# Substitution by substitution: a nanobody against an IS4 family transposase

Our target is a transposase IS4 family protein from Spirochaeta thermophila.

Target sequence: MKHNIATLAVWDAFRQDGTCPLCLLERKQEHQLVTSHLENIMDPATRTLIEEKGYCGRHLRLLYERNDLLPLAIQLKDILVYRVGRRRKRYDEVRRHAERVPRLIRLLKKRSQIEDETCLICDELEEGTSLNIHIIFTLWKKEEDFRETAARCAGFCLPHEDLLLREAPLLLGGKHLSSFLSMITARQEDRFRTLEETLSYFIDQYDYRNAGRPWGTSREAVPRTIETLAGLILNEKKEK

Starting nanobody, numbered sequentially along the chain: EVQLVESGGGLVQAGGSLRLSCVASGIKKVNATQAWYRQPPGNERDWVATIGNVAGTRADSVKGRFTVSRDNAKNTLYLQMNSLEPEDTATYYCWDEGETIWGQGTLVTVSS

In silico complex, binder last:
């Protein structure tokens, strides 16, 4: 079966145990994007997008953790210069309304509530997830082996479940829509039951009468539940 | 009103080329991921290609023959189709993820 790199990545993600396949795909893409943004500082088009969109706090932390400070400082300088320009206009408005307190209060509340914080890496992750959903639904329609693999996958986090449920009736139809909805709801019910059971077991291990019982899969209960609720992968083993 | 309008379909001989266009109007979220799908006669819509900030990706069945591109200044999505085969006969639809809408479709017929 011949597939491109993106299709193979989807297959690999659905075969992994324990982790939502879309979360796994997003985390791998996030690591690649953080690296490439630091490596591509000399590309003028990339620098322009970074200057305008910037990074959110999570991605700033991830960029900083790579300990490659020169490319990051160059990018931060561009972002800072851009944001100072926008801030100067805001400071002028604040000074102009300083003696009109009710108008100043409305201005500051309105600006605070609608001032956008954008992140180029978040935008690129969203695009990658859109691509992966097209691939998932194509594989669902065309590959019986994928339908079997998906039915036995780890299950999905709540944010990705919501996304798949929203997109499925838009991109699938007929028996493929019906079978996908049947699969995902059954998979999710099984995942929730398993998480409830392993959390209960984890909690019970703190009773002194249970000292010496094996932890088993309950060792992963807390991080797996957080991943399912929030759609984020806790730091497991780091992979380079 | 948000609309996607495809054009450029028609009759072409096997081995030929066509370029499809999808003009978007009323779109609020520019640069959202967009896609081409096709629906062969009597079949379901099949994914053809997707484009966003990541390089365009296409289905294995059209690999090397079709290229997706877009011109953001014109709000136009393109599908360049080369080396057309009779199995490429379908109605081609564009999809915009940002607005979650389909175009009306444009018919491509590839004759032997």
């Amino acid at each position: 079966m011949k597939h491109n790199i993106a299709t193979l990545a989807v297959w690999d993600a659905f075969r992994q145990d324990g982790t939502c396949p879309l979360c796994l795909l997003e985390r791998k893409q996030e690591h690649q994007l953080v690296t490439s943004h630091l490596e591509n500082i000399m590309d003028p088009a990339t620098r322009t997008l970074i200057e305008e969109k910037g990074y959110c706090g999570r991605h700033l932390r991830l960029l900083y953790e790579r300990n490659d400070l020169l490319p990051l400082a160059i990018q931060l300088k561009d972002i800072l210069v851009y944001r100072v320009g926008r801030r100067r206009k805001r400071y002028d408005e604040v000074r102009r309304h300083a003696e009109r307190v009710p108008r100043l209060i409305r201005l500051l509340k309105k600006r605070s509530q609608i001032e956008d914080e954008t992140c180029l890496i978040c935008d690129e992750l969203e695009e990658g997830t859109s691509l992966n959903i097209h691939i998932i639904f194509t594989l669902w329609k065309k590959e019986e082996d994928f339908r079997e693999t998906a039915a036995r996958c780890a299950g999905f986090c709540l944010p990705h479940e919501d996304l798949l449920l929203r997109e499925a009736p838009l991109l699938l139809g007929g028996k493929h829509l019906s079978s996908f909805l049947s699969m995902i709801t059954a998979r999710q019910e099984d995942r929730f039951r398993t998480l409830e059971e392993t959390l209960s077991y984890f909690i019970d291990q703190y009773d002194y009468r249970n000292a010496g019982r094996p932890w088993g899969t309950s060792r992963e209960a807390v991080p797996r539940t957080i991943e399912t609720l929030a759609g984020l992968i806790l730091n497991e083993k780091k992979e380079k | 009103e948000v609309q996607l309008v495809e054009s450029g379909g028609g009759l072409v001989q096997a081995g030929g080329s066509l370029r499809l266009s999808c003009v978007a109007s009323g779109i609020k979220k520019v640069n959202a991921t967009q896609a081409w799908y096709r629906q062969p006669p009597g079949n379901e819509r099949d994914w053809v290609a997707t484009i966003g900030n990541v390089a365009g990706t296409r289905a294995d069945s059209v690999k090397g023959r079709f290229t997706v591109s877009r011109d953001n200044a014109k709000n136009t999505l393109y599908l360049q189709m080369n080396s057309l085969e009779p199995e490429d006969t379908a109605t081609y639809y564009c999809w915009d993820e940002g607005e979650t809408i389909w175009g009306q479709g444009t018919l491509v017929t590839v004759s032997s």

Every structure and outcome here comes from computational prediction, not from measurement.

## Step 1: A32→Y

We begin in the binder's CDR1 loop, where A32 has no consistent contact with the target. A32→Y is a predicted loss for binding. The variant cannot be placed on the target with confidence, so the contacts offer no explanation. The starting design remains the running best.

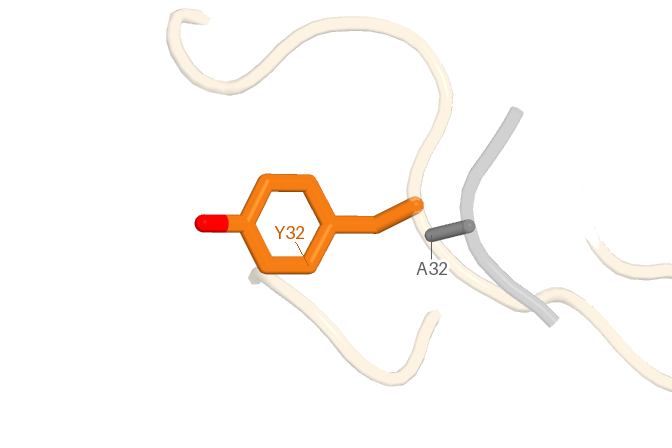
A32→Y, with the old side chain gray and the new one orange; target residues, blue in other close-ups, are too distant to appear. In every panel, a dashed line is a polar contact in that particular model; only those that persist from model to model count as bonds in the text.

## Step 2: T33→F

Next door, the binder's T33 rests against the target's S130. Introduced into the running best, T33→F produces a large loss in predicted binding. No reliable binding mode emerges. Perhaps a phenyl ring needs more room than this spot against the target helix allows. We keep threonine.

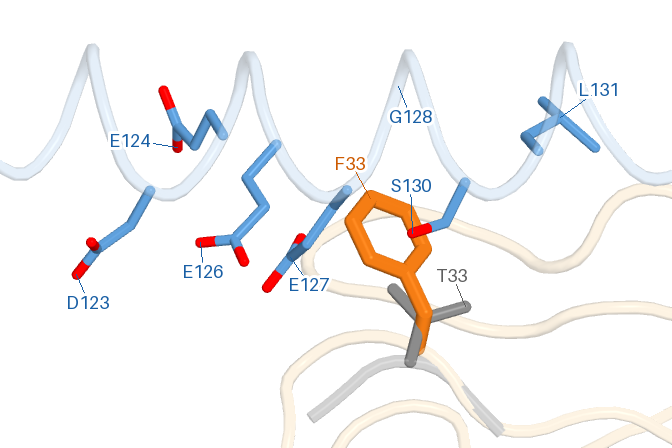
T33→F overlaid on the earlier pose, near target residues E127, S130 and L131.

## Step 3: T50→N and N53→Y

Now to CDR2. The binder's T50 lies against the target's H134, while its N53 packs against the target's E127 and hydrogen-bonds to it through both backbone and side chain. In the prediction, T50→N with N53→Y appears to impair binding. The new geometry is uncertain, and either substitution could be disturbing a useful contact. We take neither.

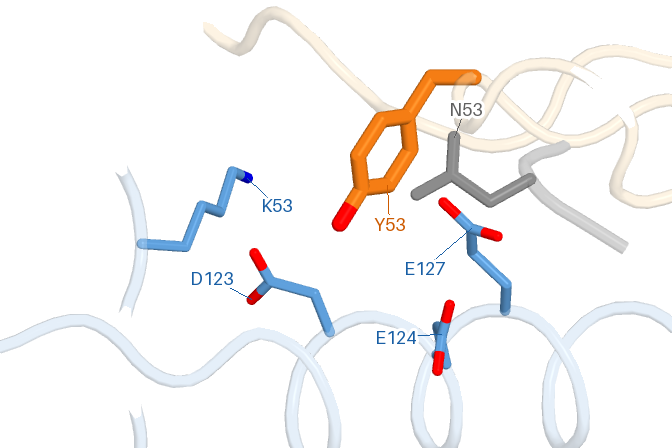
N53→Y overlaid on the earlier pose, with target residues K53, D123, E124 and E127.

## Step 4: A32→Y and T57→D

Here A32→Y returns, paired with T57→D in CDR2. The alanine has no regular partner, and the threonine leans on the target's L131. Following these substitutions, we expect the target to be bound better than by the running best.

The new Y32 hydrogen-bonds to the target's K53. D57 keeps the L131 contact and adds a hydrogen bond to the target's N4, a natural role for a carboxylate. The binder's V54 also settles against target E124 and E127, and its A55 against E127. Since the tyrosine alone is unfavorable, we can infer that the aspartate matters, by itself or in cooperation with it. We carry both forward.

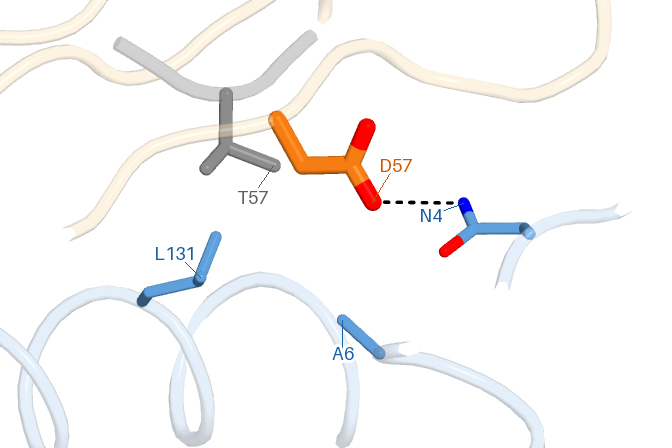
T57→D, with target residues N4, A6 and L131.

## Step 5: K29→V and V30→T

Back in CDR1, K29 has no lasting contact, and V30 only grazes the target's E126. K29→V with V30→T is a large predicted loss for binding. We get no trustworthy arrangement of the complex, and the old contacts hardly explain it. Removing a positive charge from a binder facing an acidic helix is one possible cause. We drop the pair.

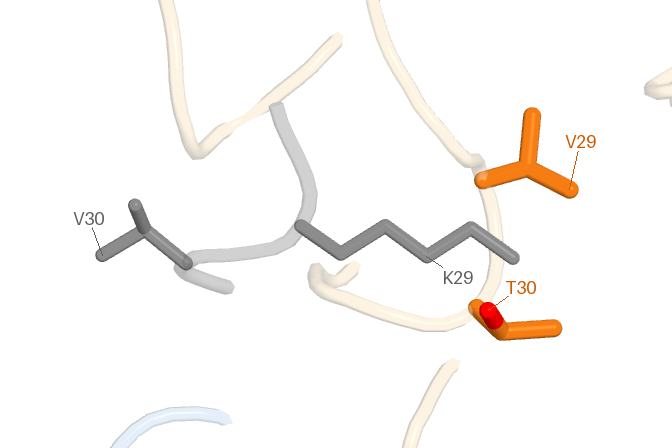
K29→V and V30→T overlaid on the earlier pose, with no target residue near enough to draw.

## Step 6: T100→K

Let's visit CDR3, where T100 sits against the target's L170. Introduced into the running best, T100→K produces a gain in predicted binding. The lysine forms a salt bridge with the target's E167. That glutamate also lies near the binder's E97, so a long, positive side chain plausibly offsets some repulsion as well. K100 joins the running best.

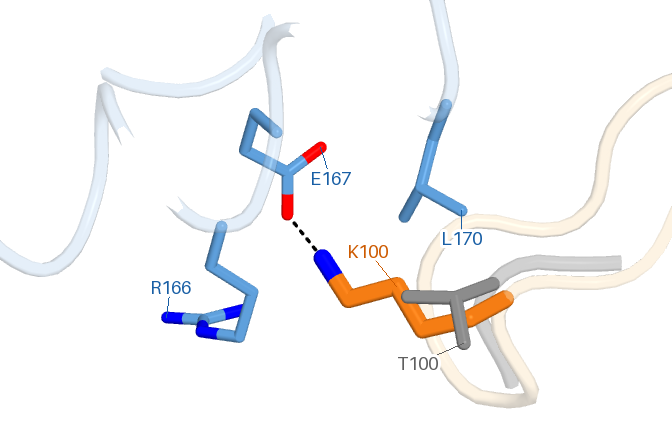
T100→K, with target residues R166, E167 and L170.

## Step 7: G52→P and N53→S

The binder's G52 just brushes the target's E127, the residue that binder N53 holds by hydrogen bonds. G52→P with N53→S appears to impair predicted binding severely. The model finds no convincing placement. Proline may distort the loop, or serine may be too short to replace the asparagine; we cannot separate the two. Both are discarded.

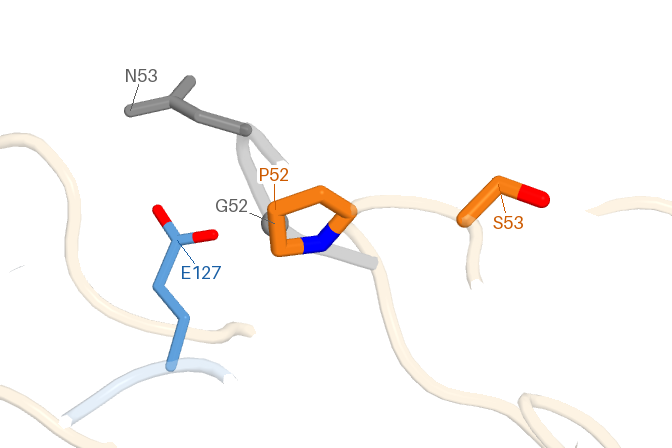
G52→P and N53→S overlaid on the earlier pose, beside the target's E127.

## Step 8: W95→Y and E97→R

In CDR3, W95 covers the target's L170 and L171. The binder's E97 touches and hydrogen-bonds to the target's S130, but sits near the like-charged E167. Following W95→Y and E97→R, the target is predicted to be bound far worse than by the running best.

With no dependable structure, we can only suggest reasons. Tyrosine offers the leucines less surface, and arginine, despite its complementary charge, may upset the S130 contact. The running best stands.

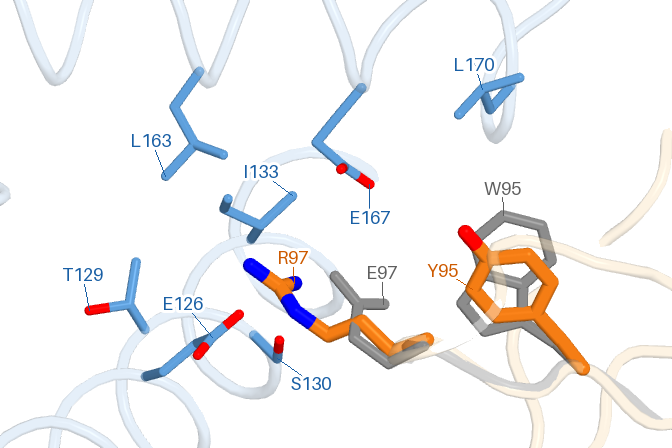
W95→Y and E97→R overlaid on the earlier pose, near target residues S130, E167 and L170.

## Step 9: N53→K and E97→T

This step replaces two hydrogen-bonding binder residues: N53, partnered with the target's E127, and E97, partnered with the target's S130. N53→K with E97→T is a large loss for computed binding. The binder's position is left unresolved. On charge alone both look sensible, which suggests that the fit of a particular polar group matters more here. We adopt neither.

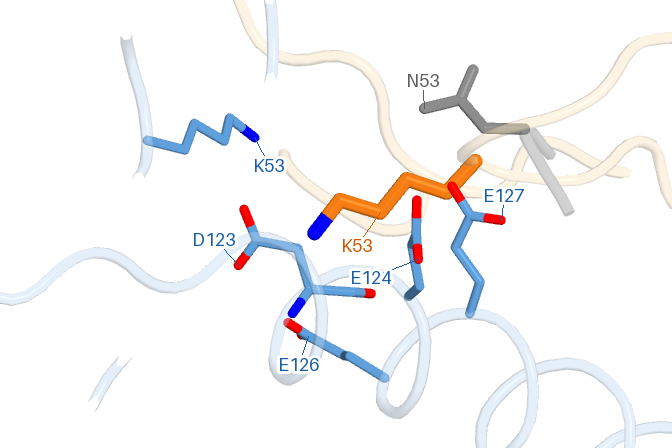
N53→K overlaid on the earlier pose, near target residues D123, E124, E126 and E127.

## Step 10: A35→G and K100→I

The binder's A35 makes glancing contact with the target's H134, and its K100 pairs with the target's E167. Introduced into the running best, A35→G and K100→I produce a large loss in predicted binding. The modelled complex is too uncertain to read. Isoleucine cannot make the salt bridge, and glycine may loosen the binder's fold, so either could contribute. We retain A35 and K100.

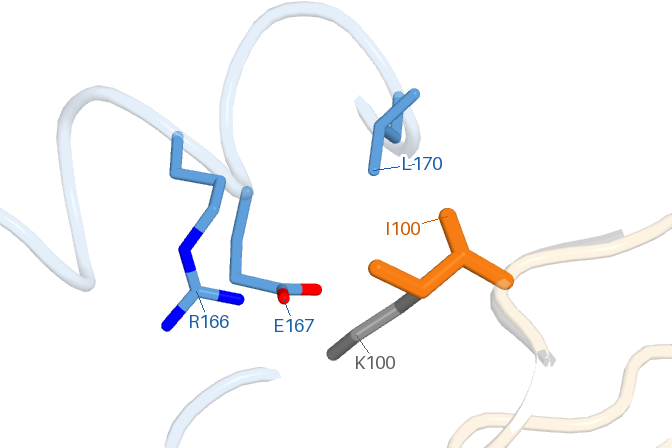
K100→I overlaid on the earlier pose, with target residues R166, E167 and L170.

## Step 11: G56→T and E97→F

G56 in CDR2 skims the target's L131, and the binder's E97 still bonds to the target's S130. G56→T with E97→F appears to impair modelled binding.

T56 finds no stable partner, while F97 lies against target S130, L131 and H134. But the binder shifts: although its T33 gains target L131, its W47 loses L131 and I135, and its T50 loses H134. The new packing seems to come at the expense of the old. We leave this pair behind.

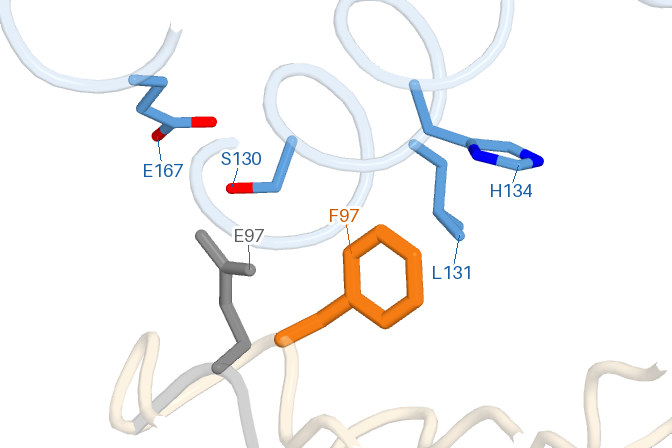
E97→F, with target residues S130, L131, H134 and E167.

## Step 12: V30→S and A55→W

The binder's V30 now has no persistent contact. Its A55 touches the target's E127 and L131, with a backbone hydrogen bond to E127. Following V30→S and A55→W, we expect the target to be bound better than by the running best.

W55 spreads across target Q29, Q32, L33, E127 and G128, and hydrogen-bonds to the backbone of E124. S30 only grazes target D123 and E126, but neighboring N31 now engages target E126 and S130, and the binder's E97 hydrogen-bonds to target H134. A broad indole bridging two helices is an attractive explanation, though neither substitution is tested alone. Both enter the running best.

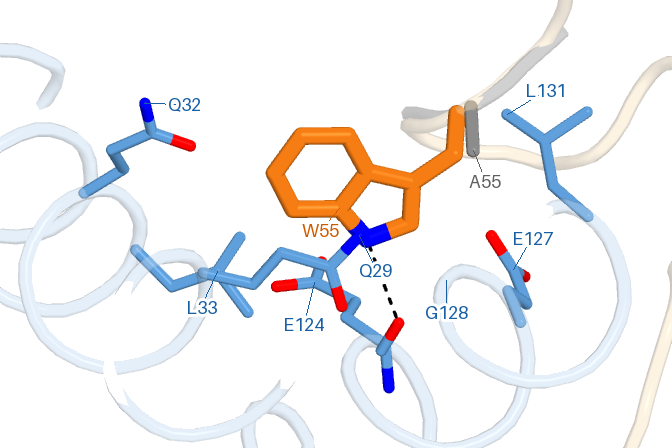
A55→W, with target residues including Q29, Q32, L33, E124 and E127.

## Step 13: E97→F

Now we see E97→F by itself. The glutamate currently touches the target's S130, hydrogen-bonds to its H134 and remains near its E167. The substitution is a large predicted loss for binding, and no credible placement results. This time we can assign the effect: the glutamate's polar fit is probably worth more than relief from charge repulsion. E97 stays.

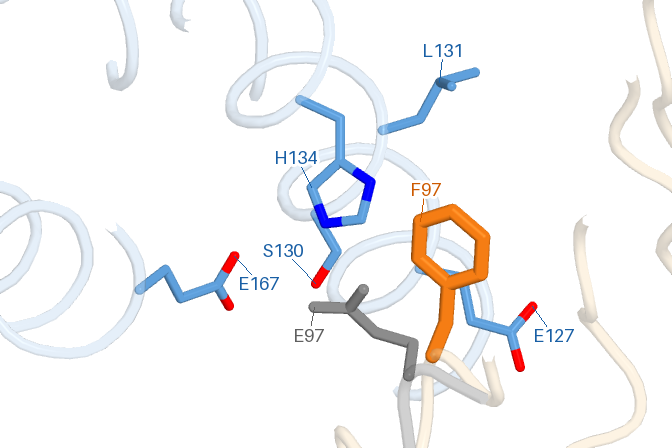
E97→F, with target residues E127, S130, L131, H134 and E167.

## Step 14: G52→H

We return to the binder's G52, in marginal contact with the target's E127. Introduced into the running best, G52→H produces a large loss in computed binding. We have no firm picture of the new contacts. As with the earlier proline, the loop may need glycine's small size or backbone freedom, so we keep it.

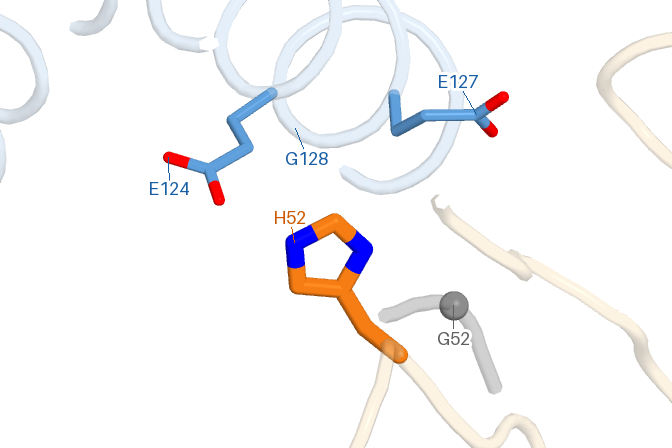
G52→H, with target residues E124, E127 and G128.

## Step 15: N31→D and T33→L

In CDR1, N31 rests on the target's E126 and hydrogen-bonds to its S130, which binder T33 also touches. N31→D with T33→L appears to impair predicted binding greatly.

D31 only brushes target E127, perhaps repelled by the acidic helix, while L33 contacts target E127, S130 and L131. The binder's N53 loses its side-chain hydrogen bond to E127, and its W55 leaves target Q32 while picking up H3 and I5. Leucine's bulk may be displacing CDR2. The running best is unchanged.

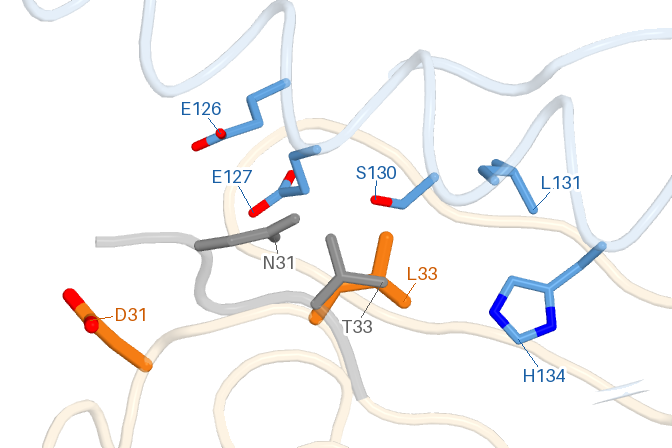
N31→D and T33→L, with target residues E126, E127, S130, L131 and H134.

## Step 16: T33→L and V54→S

Here T33→L comes with V54→S. The threonine touches the target's S130; the valine lies against the target's E124 and makes a backbone hydrogen bond to its E127. Following these substitutions, the target is predicted to be bound far worse than by the running best.

L33 meets target E127 and S130, and S54 keeps the valine's contacts while adding a hydrogen bond to E124. Yet the binder again loses N53's side-chain bond to E127 and W55's contact with target Q32. That repetition points toward the shared leucine, without isolating it. We keep neither.

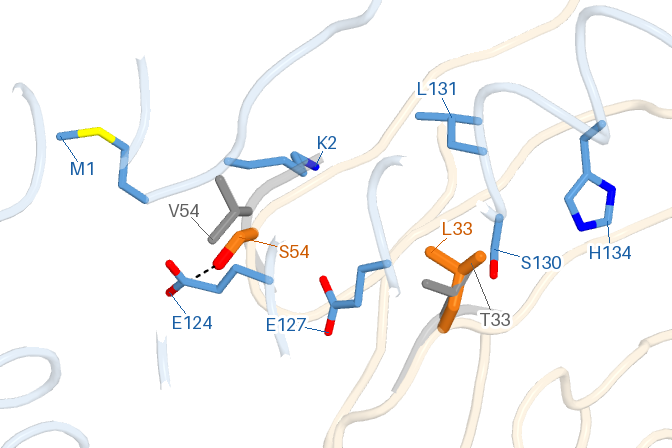
T33→L and V54→S, with target residues including E124, E127 and S130.

## Step 17: N53→E and R58→F

The binder's N53 hydrogen-bonds to the target's E127, and its R58 has a backbone hydrogen bond to the target's N4. N53→E with R58→F is a large predicted loss for binding. The complex has no well-defined arrangement. Glutamate facing glutamate is a likely problem, though the phenylalanine may contribute. Both are set aside.

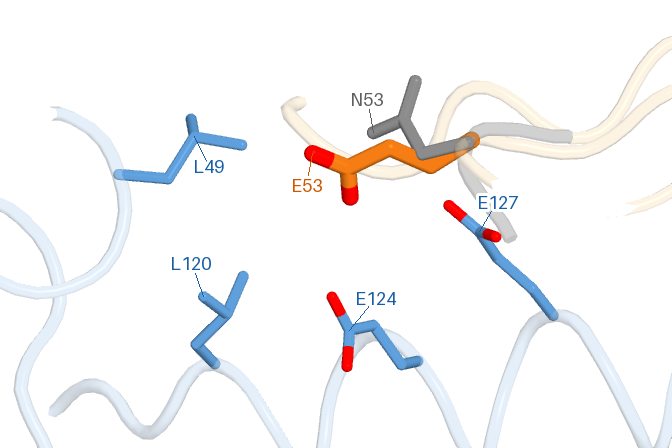
N53→E overlaid on the earlier pose, with target residues L49, L120, E124 and E127.

## What this target wants from a binder

The overall best is the design from step 12, carrying V30→S, A32→Y, A55→W, T57→D and T100→K. It is predicted to bind far better than the start, with a confidently modelled interface.

Its sequence: EVQLVESGGGLVQAGGSLRLSCVASGIKKSNYTQAWYRQPPGNERDWVATIGNVWGDRADSVKGRFTVSRDNAKNTLYLQMNSLEPEDTATYYCWDEGEKIWGQGTLVTVSS

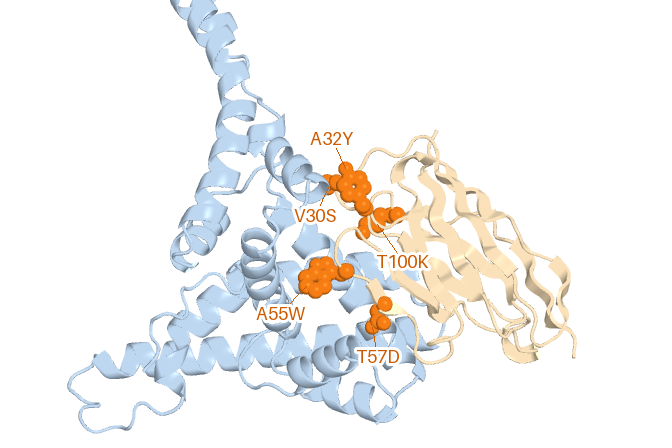
The final complex, with the target pale blue, the binder pale orange and side chains that differ from the start as orange spheres.

So what do the predictions favor? First, aromatic cover for the target's hydrophobic surface. The binder's W47 lies on target L131, H134, I135 and T138, while its Y37, W95 and W102 gather around target L171. Framework residues E44, R45 and D46 add polar contacts with target H176 and K141.

Second, they favor well-fitted polar partners: asparagine at binder position 53 for target E127, asparagine at 31 for target S130, and glutamate at 97 for target H134, despite the like charge nearby.

Third, they favor additions that preserve this core. Lysine at 100, facing target E167, is the one gain shown in isolation. Tryptophan at 55, reaching target Q29, Q32 and L33, and aspartate at 57, bonding to target N4, each belong to a favorable pair.

The predictions discourage bulk at binder position 33 and replacing glycine at 52. Every variant that alters N53 or E97 also fares worse, though mostly alongside another substitution. Against this target, a new contact or a matching charge seems to pay only when the existing hydrogen bonds and packing largely survive.